Nanobody mutations against a Roadblock/LAMTOR2 domain-containing protein

The target is a Roadblock/LAMTOR2 domain-containing protein from an Acidobacteriota bacterium.

Target sequence: MISGDKSVFDQILNSIKEKDLGFDNILIVDSDGIIIEKLDTHESDDTIAAECAGLFKETNRLSDEVALGETAFVQIQFSDKNLLISHVGKGYLMIGVQGDDRQLARSKFWLKVKSIQSLCIIES

Starting nanobody, numbered sequentially rather than by an antibody scheme: QVQLQESGGGLVQAGGSLRLSCAASGSIFRIKTTDWDRQAPGKQRELVATILLNGRTIYADSVKGRFTISRDNAKNTVYLQMNSLKPEDTAVYYCNAMILLRDGRYREYWGQGTQVTVSS

Here is the predicted structure of the unmutated complex.
Amino acid sequence: MISGDKSVFDQILNSIKEKDLGFDNILIVDSDGIIIEKLDTHESDDTIAAECAGLFKETNRLSDEVALGETAFVQIQFSDKNLLISHVGKGYLMIGVQGDDRQLARSKFWLKVKSIQSLCIIES
Amino acid sequence: QVQLQESGGGLVQAGGSLRLSCAASGSIFRIKTTDWDRQAPGKQRELVATILLNGRTIYADSVKGRFTISRDNAKNTVYLQMNSLKPEDTAVYYCNAMILLRDGRYREYWGQGTQVTVSS
Repeated sequence: MISGDKSVFDQILNSIKEKDLGFDNILIVDSDGIIIEKLDTHESDDTIAAECAGLFKETNRLSDEVALGETAFVQIQFSDKNLLISHVGKGYLMIGVQGDDRQLARSKFWLKVKSIQSLCIIES
Repeated sequence: QVQLQESGGGLVQAGGSLRLSCAASGSIFRIKTTDWDRQAPGKQRELVATILLNGRTIYADSVKGRFTISRDNAKNTVYLQMNSLKPEDTAVYYCNAMILLRDGRYREYWGQGTQVTVSS
């Protein structure tokens, strides 16, 4: 982890917060499932981070088997909430816990855009 | 000490065109990304277009083919060319940018917005 990357993610999370997208939380996670930054603090943060990192790796293993390319985004719809996993690059993931179904499409789009912006800023 | 100033908004007939400008001033080392958002009365803010440092652009589906984002790095200015305007494009348009300051910090800045009204 590079400390400059953490600073960029801080600003990105604040930008997302200002848009009021209906997220209960957003976690920025490295390839080992370690939380780099988060929007808020919840008891389940470490579990979500670790499990989503593992799940993301499994989607890439599946794609490698059937030649679908790199996993860009994962949505898991639960009865109460949606779990969104957006690939940033450089080993980072952006994980959103979305509690407002009415904002799901809007929040997915913003999460993907912010992931792309984050990588561009970090690599530049 | 960075300021973003939008300009170019106004009233236009459906089918018409407008060009918005977002000029950045202050202690800027480099502008990393610039977004145009919009917010119509009673609606939530939505992304219209973004331009990245590497020149990549991303557009909302509702404006693809009609709007073009561009920049002039010498002037620290980003433009939004809006063609084939529709009444549903009526909104306050905001620019915001992720900026690397000369002191090395990254900060997001945003303007106060410019009104675009498209009459039918």

All structures and changes in binding described here come from computation, not measurement.

The first mutant is D35Y/I58K. Binder Asp35 in CDR1 forms a salt bridge with target Lys114 and a hydrogen bond to target Gln117, while binder Ile58 in CDR2 rests against target Phe109 and Ile116. Predicted affinity falls far below that of the starting design, which remains the running best. No reliable bound structure emerges. Losing a charge pair and placing lysine on a hydrophobic patch could each be costly.

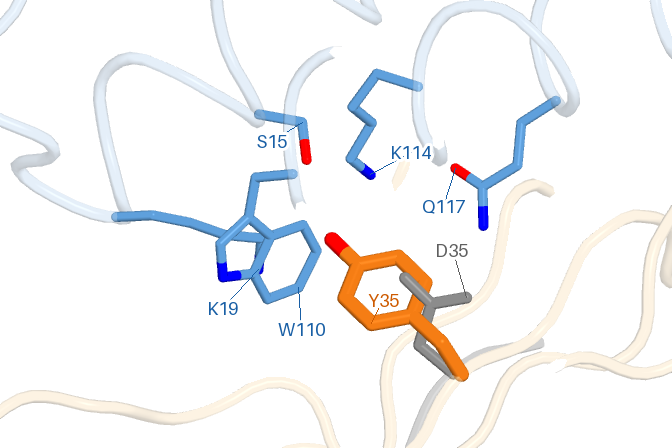
D35Y overlaid on the earlier pose, with the old side chain gray, the new one orange, and target Ser15, Lys19, Trp110, Lys114 and Gln117 blue. These views use one predicted model apiece and draw its polar contacts as dashes; a bond that most other predictions lack is treated as absent in the text.

T50I/I58G alters two CDR2 residues: Thr50, which hydrogen-bonds to target Gln117, and Ile58, which covers target Phe109 and Ile116. Computed affinity decreases sharply relative to the running best. The binder's placement becomes uncertain, perhaps because isoleucine has no hydroxyl for the hydrogen bond and glycine has no side chain to cover the patch.

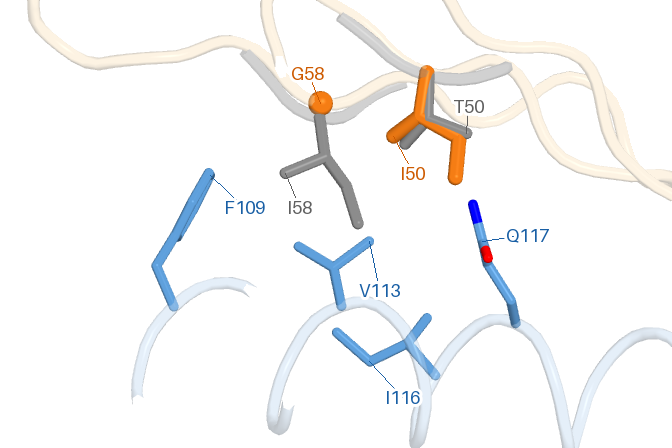
T50I/I58G overlaid on the earlier pose, with target Phe109, Val113, Ile116 and Gln117.

K32H/D35S changes CDR1, where Lys32 touches target Ile121 and hydrogen-bonds to target Ser124, and Asp35 engages target Lys114 and Gln117. Following these mutations, the modelled complex shows severely impaired binding and no dependable geometry. Serine cannot keep the salt bridge, a plausible cause, though histidine may also contribute.

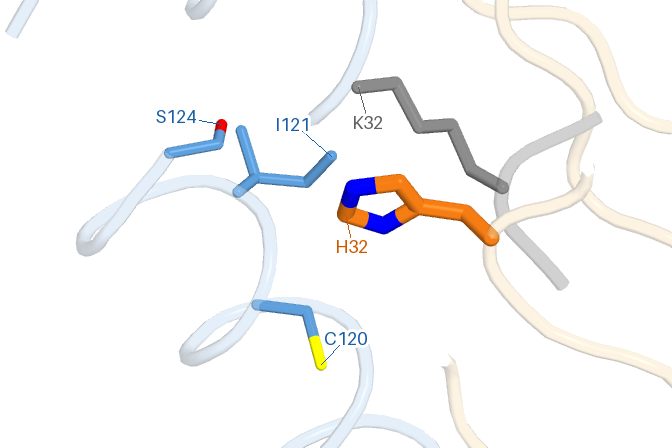
K32H with target Cys120, Ile121 and Ser124.

K32E/R56H replaces binder Lys32, beside target Ile121 and Ser124, and Arg56 of CDR2, which lies against target Ile116. The pair is predicted to be strongly affinity-reducing. Its contacts cannot be assigned with confidence, so the cause could be either the shift toward negative charge or the loss of packing by two long side chains.

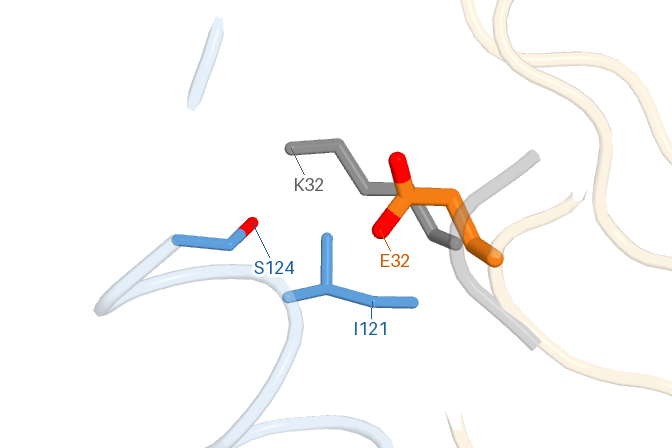
K32E with target Ile121 and Ser124.

D35S/Y106L removes the binder carboxylate that meets target Lys114 and Gln117, along with the CDR3 ring that sits on target Val8 and Ile121. Expected affinity is greatly diminished versus the running best. The model finds no convincing arrangement. Every mutant lacking Asp35 has fared badly, suggesting that its charge matters, although each carries a second mutation.

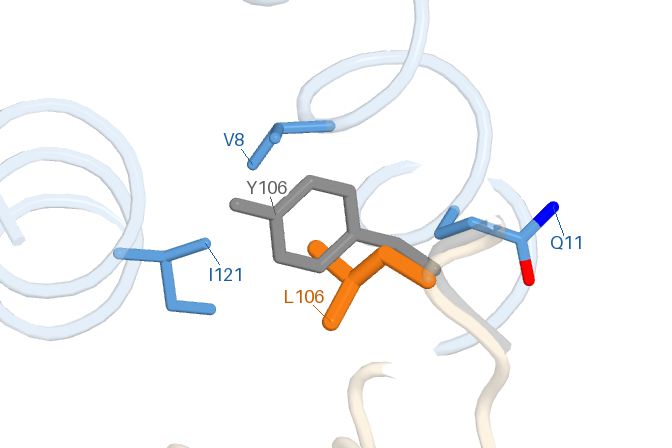
Y106L overlaid on the earlier pose, with target Val8, Gln11 and Ile121.

K32L changes only the CDR1 lysine that contacts target Ile121 and Ser124. Predicted affinity increases, and this mutant becomes the running best. Binder Leu32 keeps the contact with target Ile121 but gives up the hydrogen bond. Elsewhere, binder Asn54 reaches target Cys120, and binder Met98 leaves target Ile12. Hydrophobic packing seems to be worth more here than the polar contact.

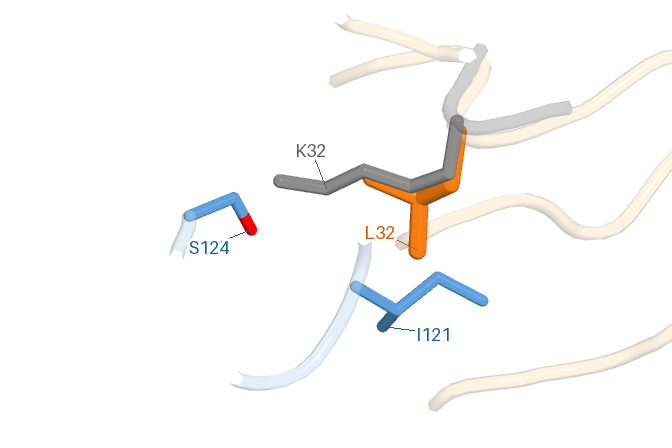
K32L with target Ile121 and Ser124.

E108F, made on the K32L design, replaces a CDR3 glutamate that touches and hydrogen-bonds to target Ser15 and makes a backbone hydrogen bond to target Gln11. Following the mutation, the complex shows much weaker computed binding, with no well-defined pose. In this background, the ring apparently fails to make up for the glutamate's polar interaction.

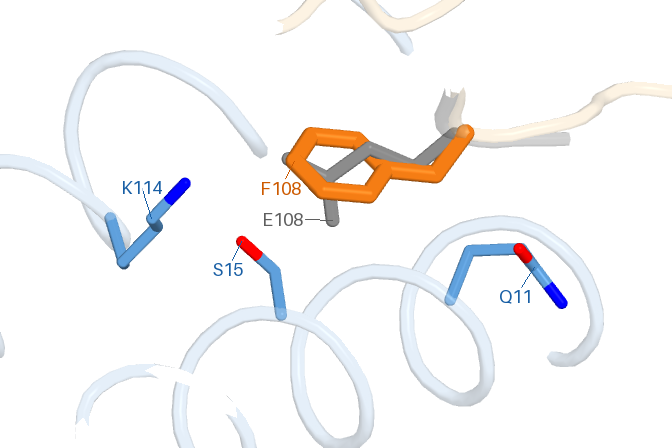
E108F overlaid on the earlier pose, with target Gln11, Ser15 and Lys114.

I99V/Y106H alters CDR3 at Ile99, which has no lasting target contact, and Tyr106, which touches target Val8 and Ile121. The change is predicted to be roughly affinity-neutral and is not carried forward. Binder Val99 also lacks a stable contact, and binder His106 keeps only target Val8. A smaller aromatic ring may therefore suffice.

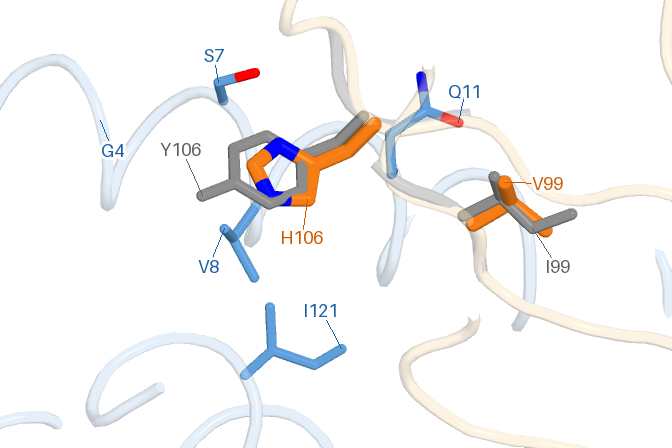
I99V/Y106H with target Gly4, Ser7, Val8, Gln11 and Ile121.

I58L/Y106L puts leucine in place of binder Ile58, now resting on target Ile116, and binder Tyr106, on target Val8 and Ile121. Modelled affinity drops steeply versus the running best, and the binder cannot be placed reliably. Both sites stay hydrophobic, so shape is a likelier problem, through altered branching, the missing ring or both.

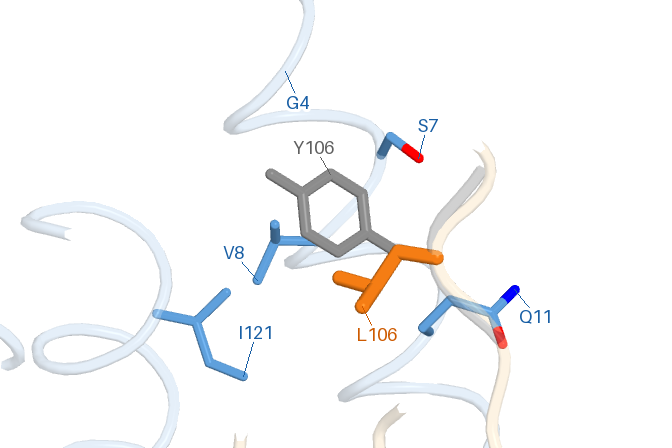
Y106L overlaid on the earlier pose, with target Gly4, Ser7, Val8, Gln11 and Ile121.

L32F/Y106W enlarges two binder residues that both contact target Ile121, with Tyr106 also touching target Val8. Predicted affinity is far lower than that of the running best. No trustworthy complex results, though crowding by the larger rings is a possible explanation.

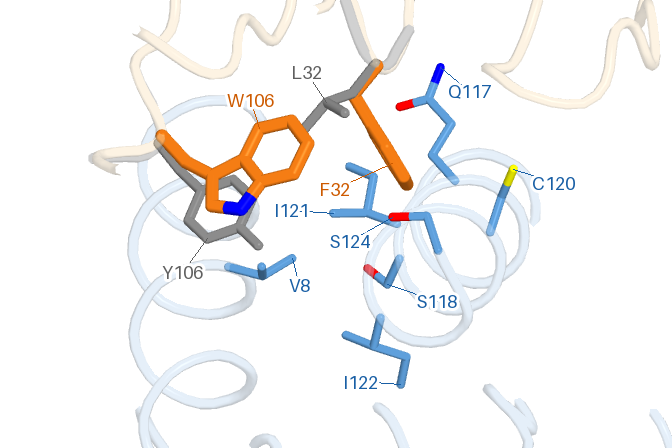
L32F/Y106W overlaid on the earlier pose, with target Val8, Gln117, Ser118, Cys120, Ile121, Ile122 and Ser124.

Y106W alone replaces the binder tyrosine on target Val8 and Ile121. Following it, computed binding is greatly impaired. The tryptophan keeps both contacts and adds target Gln11, and binder Ile58 regains target Phe109. However, binder Met98 loses target Gln11, and binder Asn54 loses target Cys120. The bulkier ring may win its extra contact by displacing other parts of the interface.

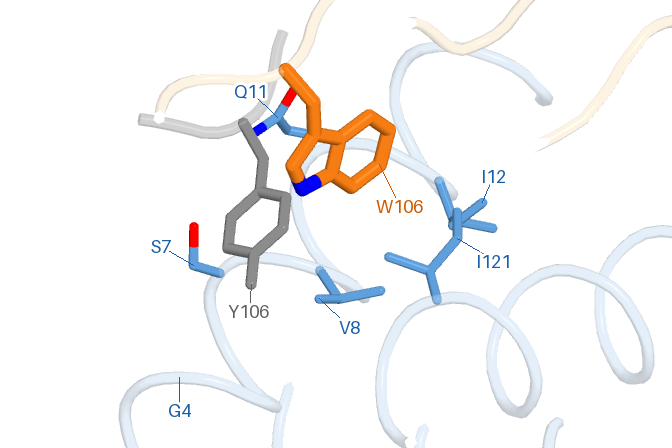
Y106W with target Gly4, Ser7, Val8, Gln11, Ile12 and Ile121.

L52R/R56E changes CDR2, where Leu52 lies against target Gln117 and Cys120, and Arg56 against target Ile116. The model rates this a strongly affinity-reducing change and leaves the pose unresolved. The largely nonpolar surface may poorly accommodate a new charge at binder position 52 or a shorter, acidic side chain at 56.

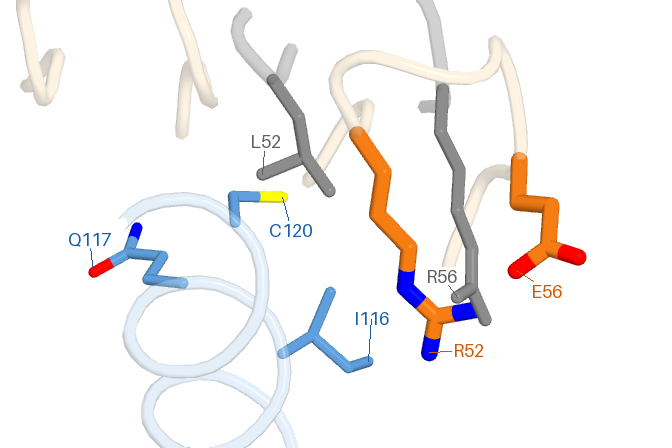
L52R/R56E with target Ile116, Gln117 and Cys120.

T33Q lengthens a CDR1 residue that sits against target Gln117 and Ile121. Expected affinity is much diminished versus the running best, and no clear binding mode is found. One possibility is that a flexible polar amide finds no hydrogen-bond partner to offset its burial.

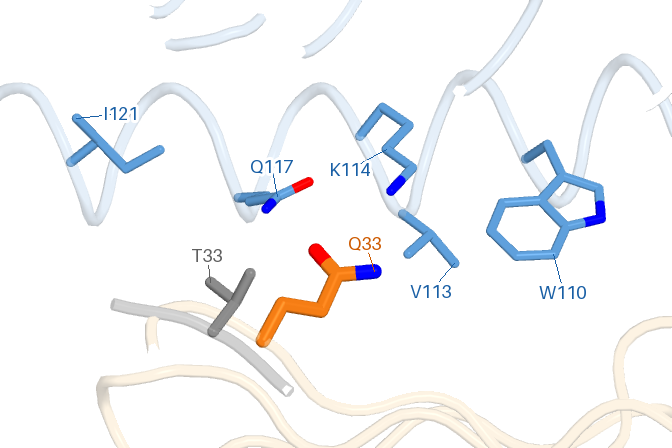
T33Q with target Trp110, Val113, Lys114, Gln117 and Ile121.

L101N/E108Q alters CDR3 at Leu101, which makes no consistent target contact, and Glu108, which bonds to target Ser15 and, through the backbone, Gln11. Computed affinity decreases heavily relative to the running best, without a reliable pose. The earlier contacts do not explain this well, since glutamine could in principle keep both hydrogen bonds.

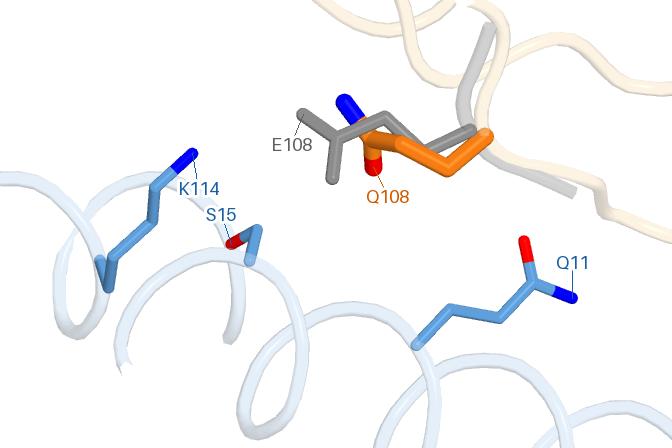
E108Q with target Gln11, Ser15 and Lys114.

L52F puts a ring where the CDR2 leucine meets target Gln117 and Cys120. Following the mutation, the complex shows far poorer predicted binding. The ring adds target Val113 and Ile116, binder Thr33 gains a hydrogen bond to target Gln117, and binder Leu53 reaches target Cys120. Yet binder Asp35 and Thr50 both lose their hydrogen bonds to target Gln117, and binder Leu47 leaves target Val113. Disturbing this polar network probably costs more than the added packing returns.

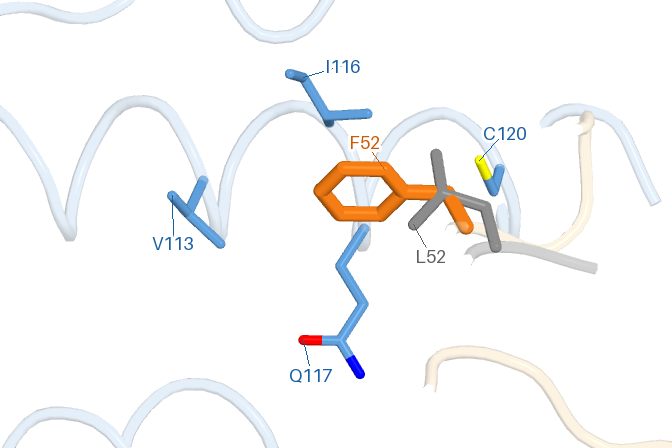
L52F with target Val113, Ile116, Gln117 and Cys120.

T33F/R107P replaces binder Thr33, against target Gln117 and Ile121, and Arg107 of CDR3, which only grazes target Gln11. The pair is predicted to be strongly affinity-enhancing and joins K32L in the running best. Both new residues keep the same partners. Elsewhere, binder Leu52 gains target Ile116, binder Ile58 gains target Phe109, and binder Tyr106 hydrogen-bonds to the backbone of target Ser7. Phenylalanine may supply nonpolar packing that glutamine could not, and proline may stiffen CDR3, but their contributions cannot be separated.

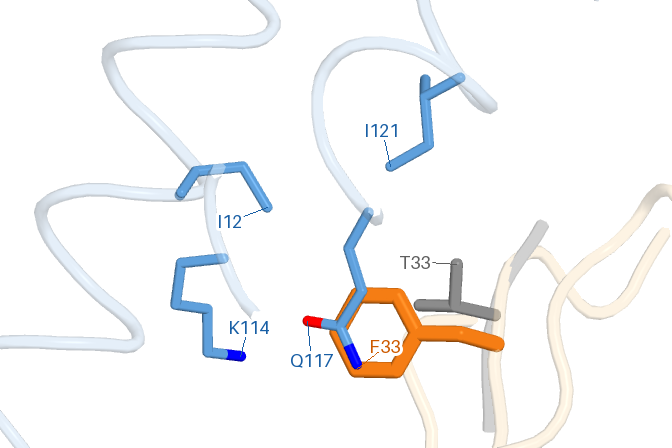
T33F with target Ile12, Lys114, Gln117 and Ile121.

I58F/E108F replaces binder Ile58, on target Phe109 and Ile116, and binder Glu108, which touches and hydrogen-bonds to target Ser15. Modelled affinity improves over the running best, and both mutations are kept. Binder Phe58 spans target Phe109, Val113 and Ile116, while binder Phe108 lies on target Asn14 and Ser15 with a backbone hydrogen bond to target Gln11. Binder Phe33, Asp37 and Gln44 gain packing against target Ser15, Lys19 and Asp20, respectively, and the framework loses its contacts with target Gln103 and Arg106. E108F alone was very unfavorable earlier, so its effect probably depends on I58F, T33F/R107P or the shifted interface. Neither new ring can be credited alone.

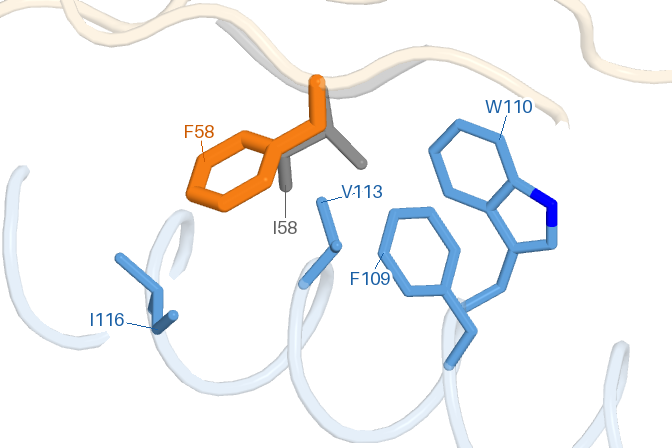
I58F, with the previous binder overlaid on the new pose, beside target Phe109, Trp110, Val113 and Ile116.

N96R replaces a CDR3 asparagine that hydrogen-bonds to target Lys19. Predicted affinity decreases greatly relative to the running best, and the mutation is dropped. The bound geometry is uncertain, but a long, positive side chain would probably crowd and repel that lysine.

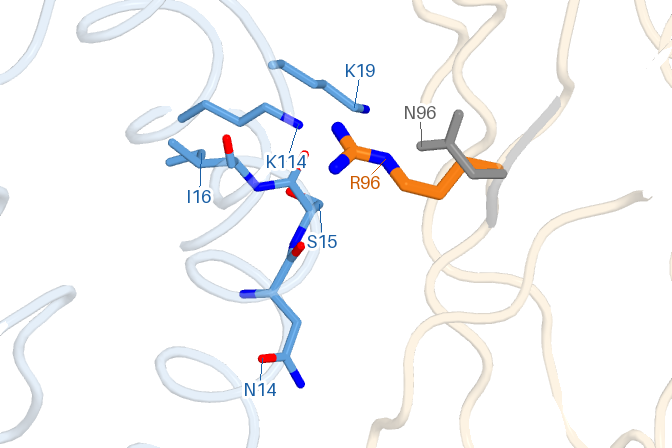
N96R overlaid on the earlier pose, with target Asn14, Ser15, Ile16, Lys19 and Lys114.

The best design overall is K32L/T33F/I58F/R107P/E108F. It has a confidently modelled interface and is predicted to bind far better than the starting nanobody.

Final sequence: QVQLQESGGGLVQAGGSLRLSCAASGSIFRILFTDWDRQAPGKQRELVATILLNGRTFYADSVKGRFTISRDNAKNTVYLQMNSLKPEDTAVYYCNAMILLRDGRYPFYWGQGTQVTVSS

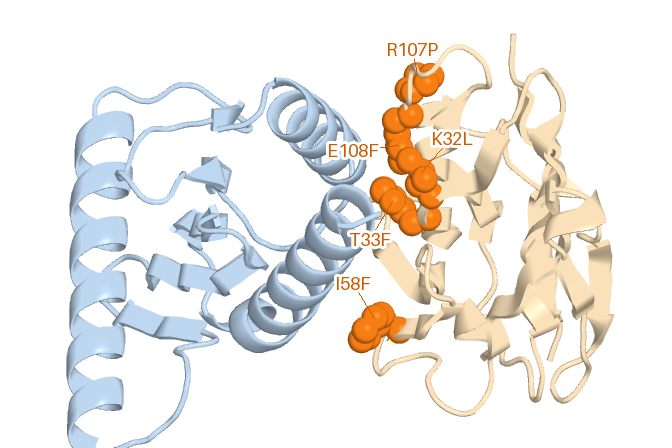
The whole final complex, with the target pale blue, the binder pale orange and the side chains that differ from the start as orange spheres.

Against this target, the predictions favor a preserved polar network flanked by well-fitted hydrophobic side chains. In the final model, binder Asp35 forms salt bridges with target Lys19 and Lys114, and binder Asp37 and Asn96 also engage target Lys19. Binder Asp35 and Thr50 hydrogen-bond to target Gln117. These binder positions appear to need short acidic or polar side chains.

Around them, the predictions favor binder Leu32 and Phe33 over target Ile121, binder Leu52 against target Ile116 and Gln117, and binder Phe58 on target Phe109, Val113 and Ile116. Binder position 106 suits tyrosine, or possibly histidine, against target Val8. Binder Phe33 and Pro107 are supported only as a pair, as are Phe58 and Phe108 on top of them.

The predictions argue against glutamine at binder position 33, phenylalanine at 52, arginine at 96, tryptophan at 106, and phenylalanine at 108 without its accompanying mutations. Less directly, the double mutants argue against removing Asp35 or the ring at 106. Extra contacts from a larger side chain do not ensure better predicted binding when they come at the expense of existing hydrogen bonds and packing.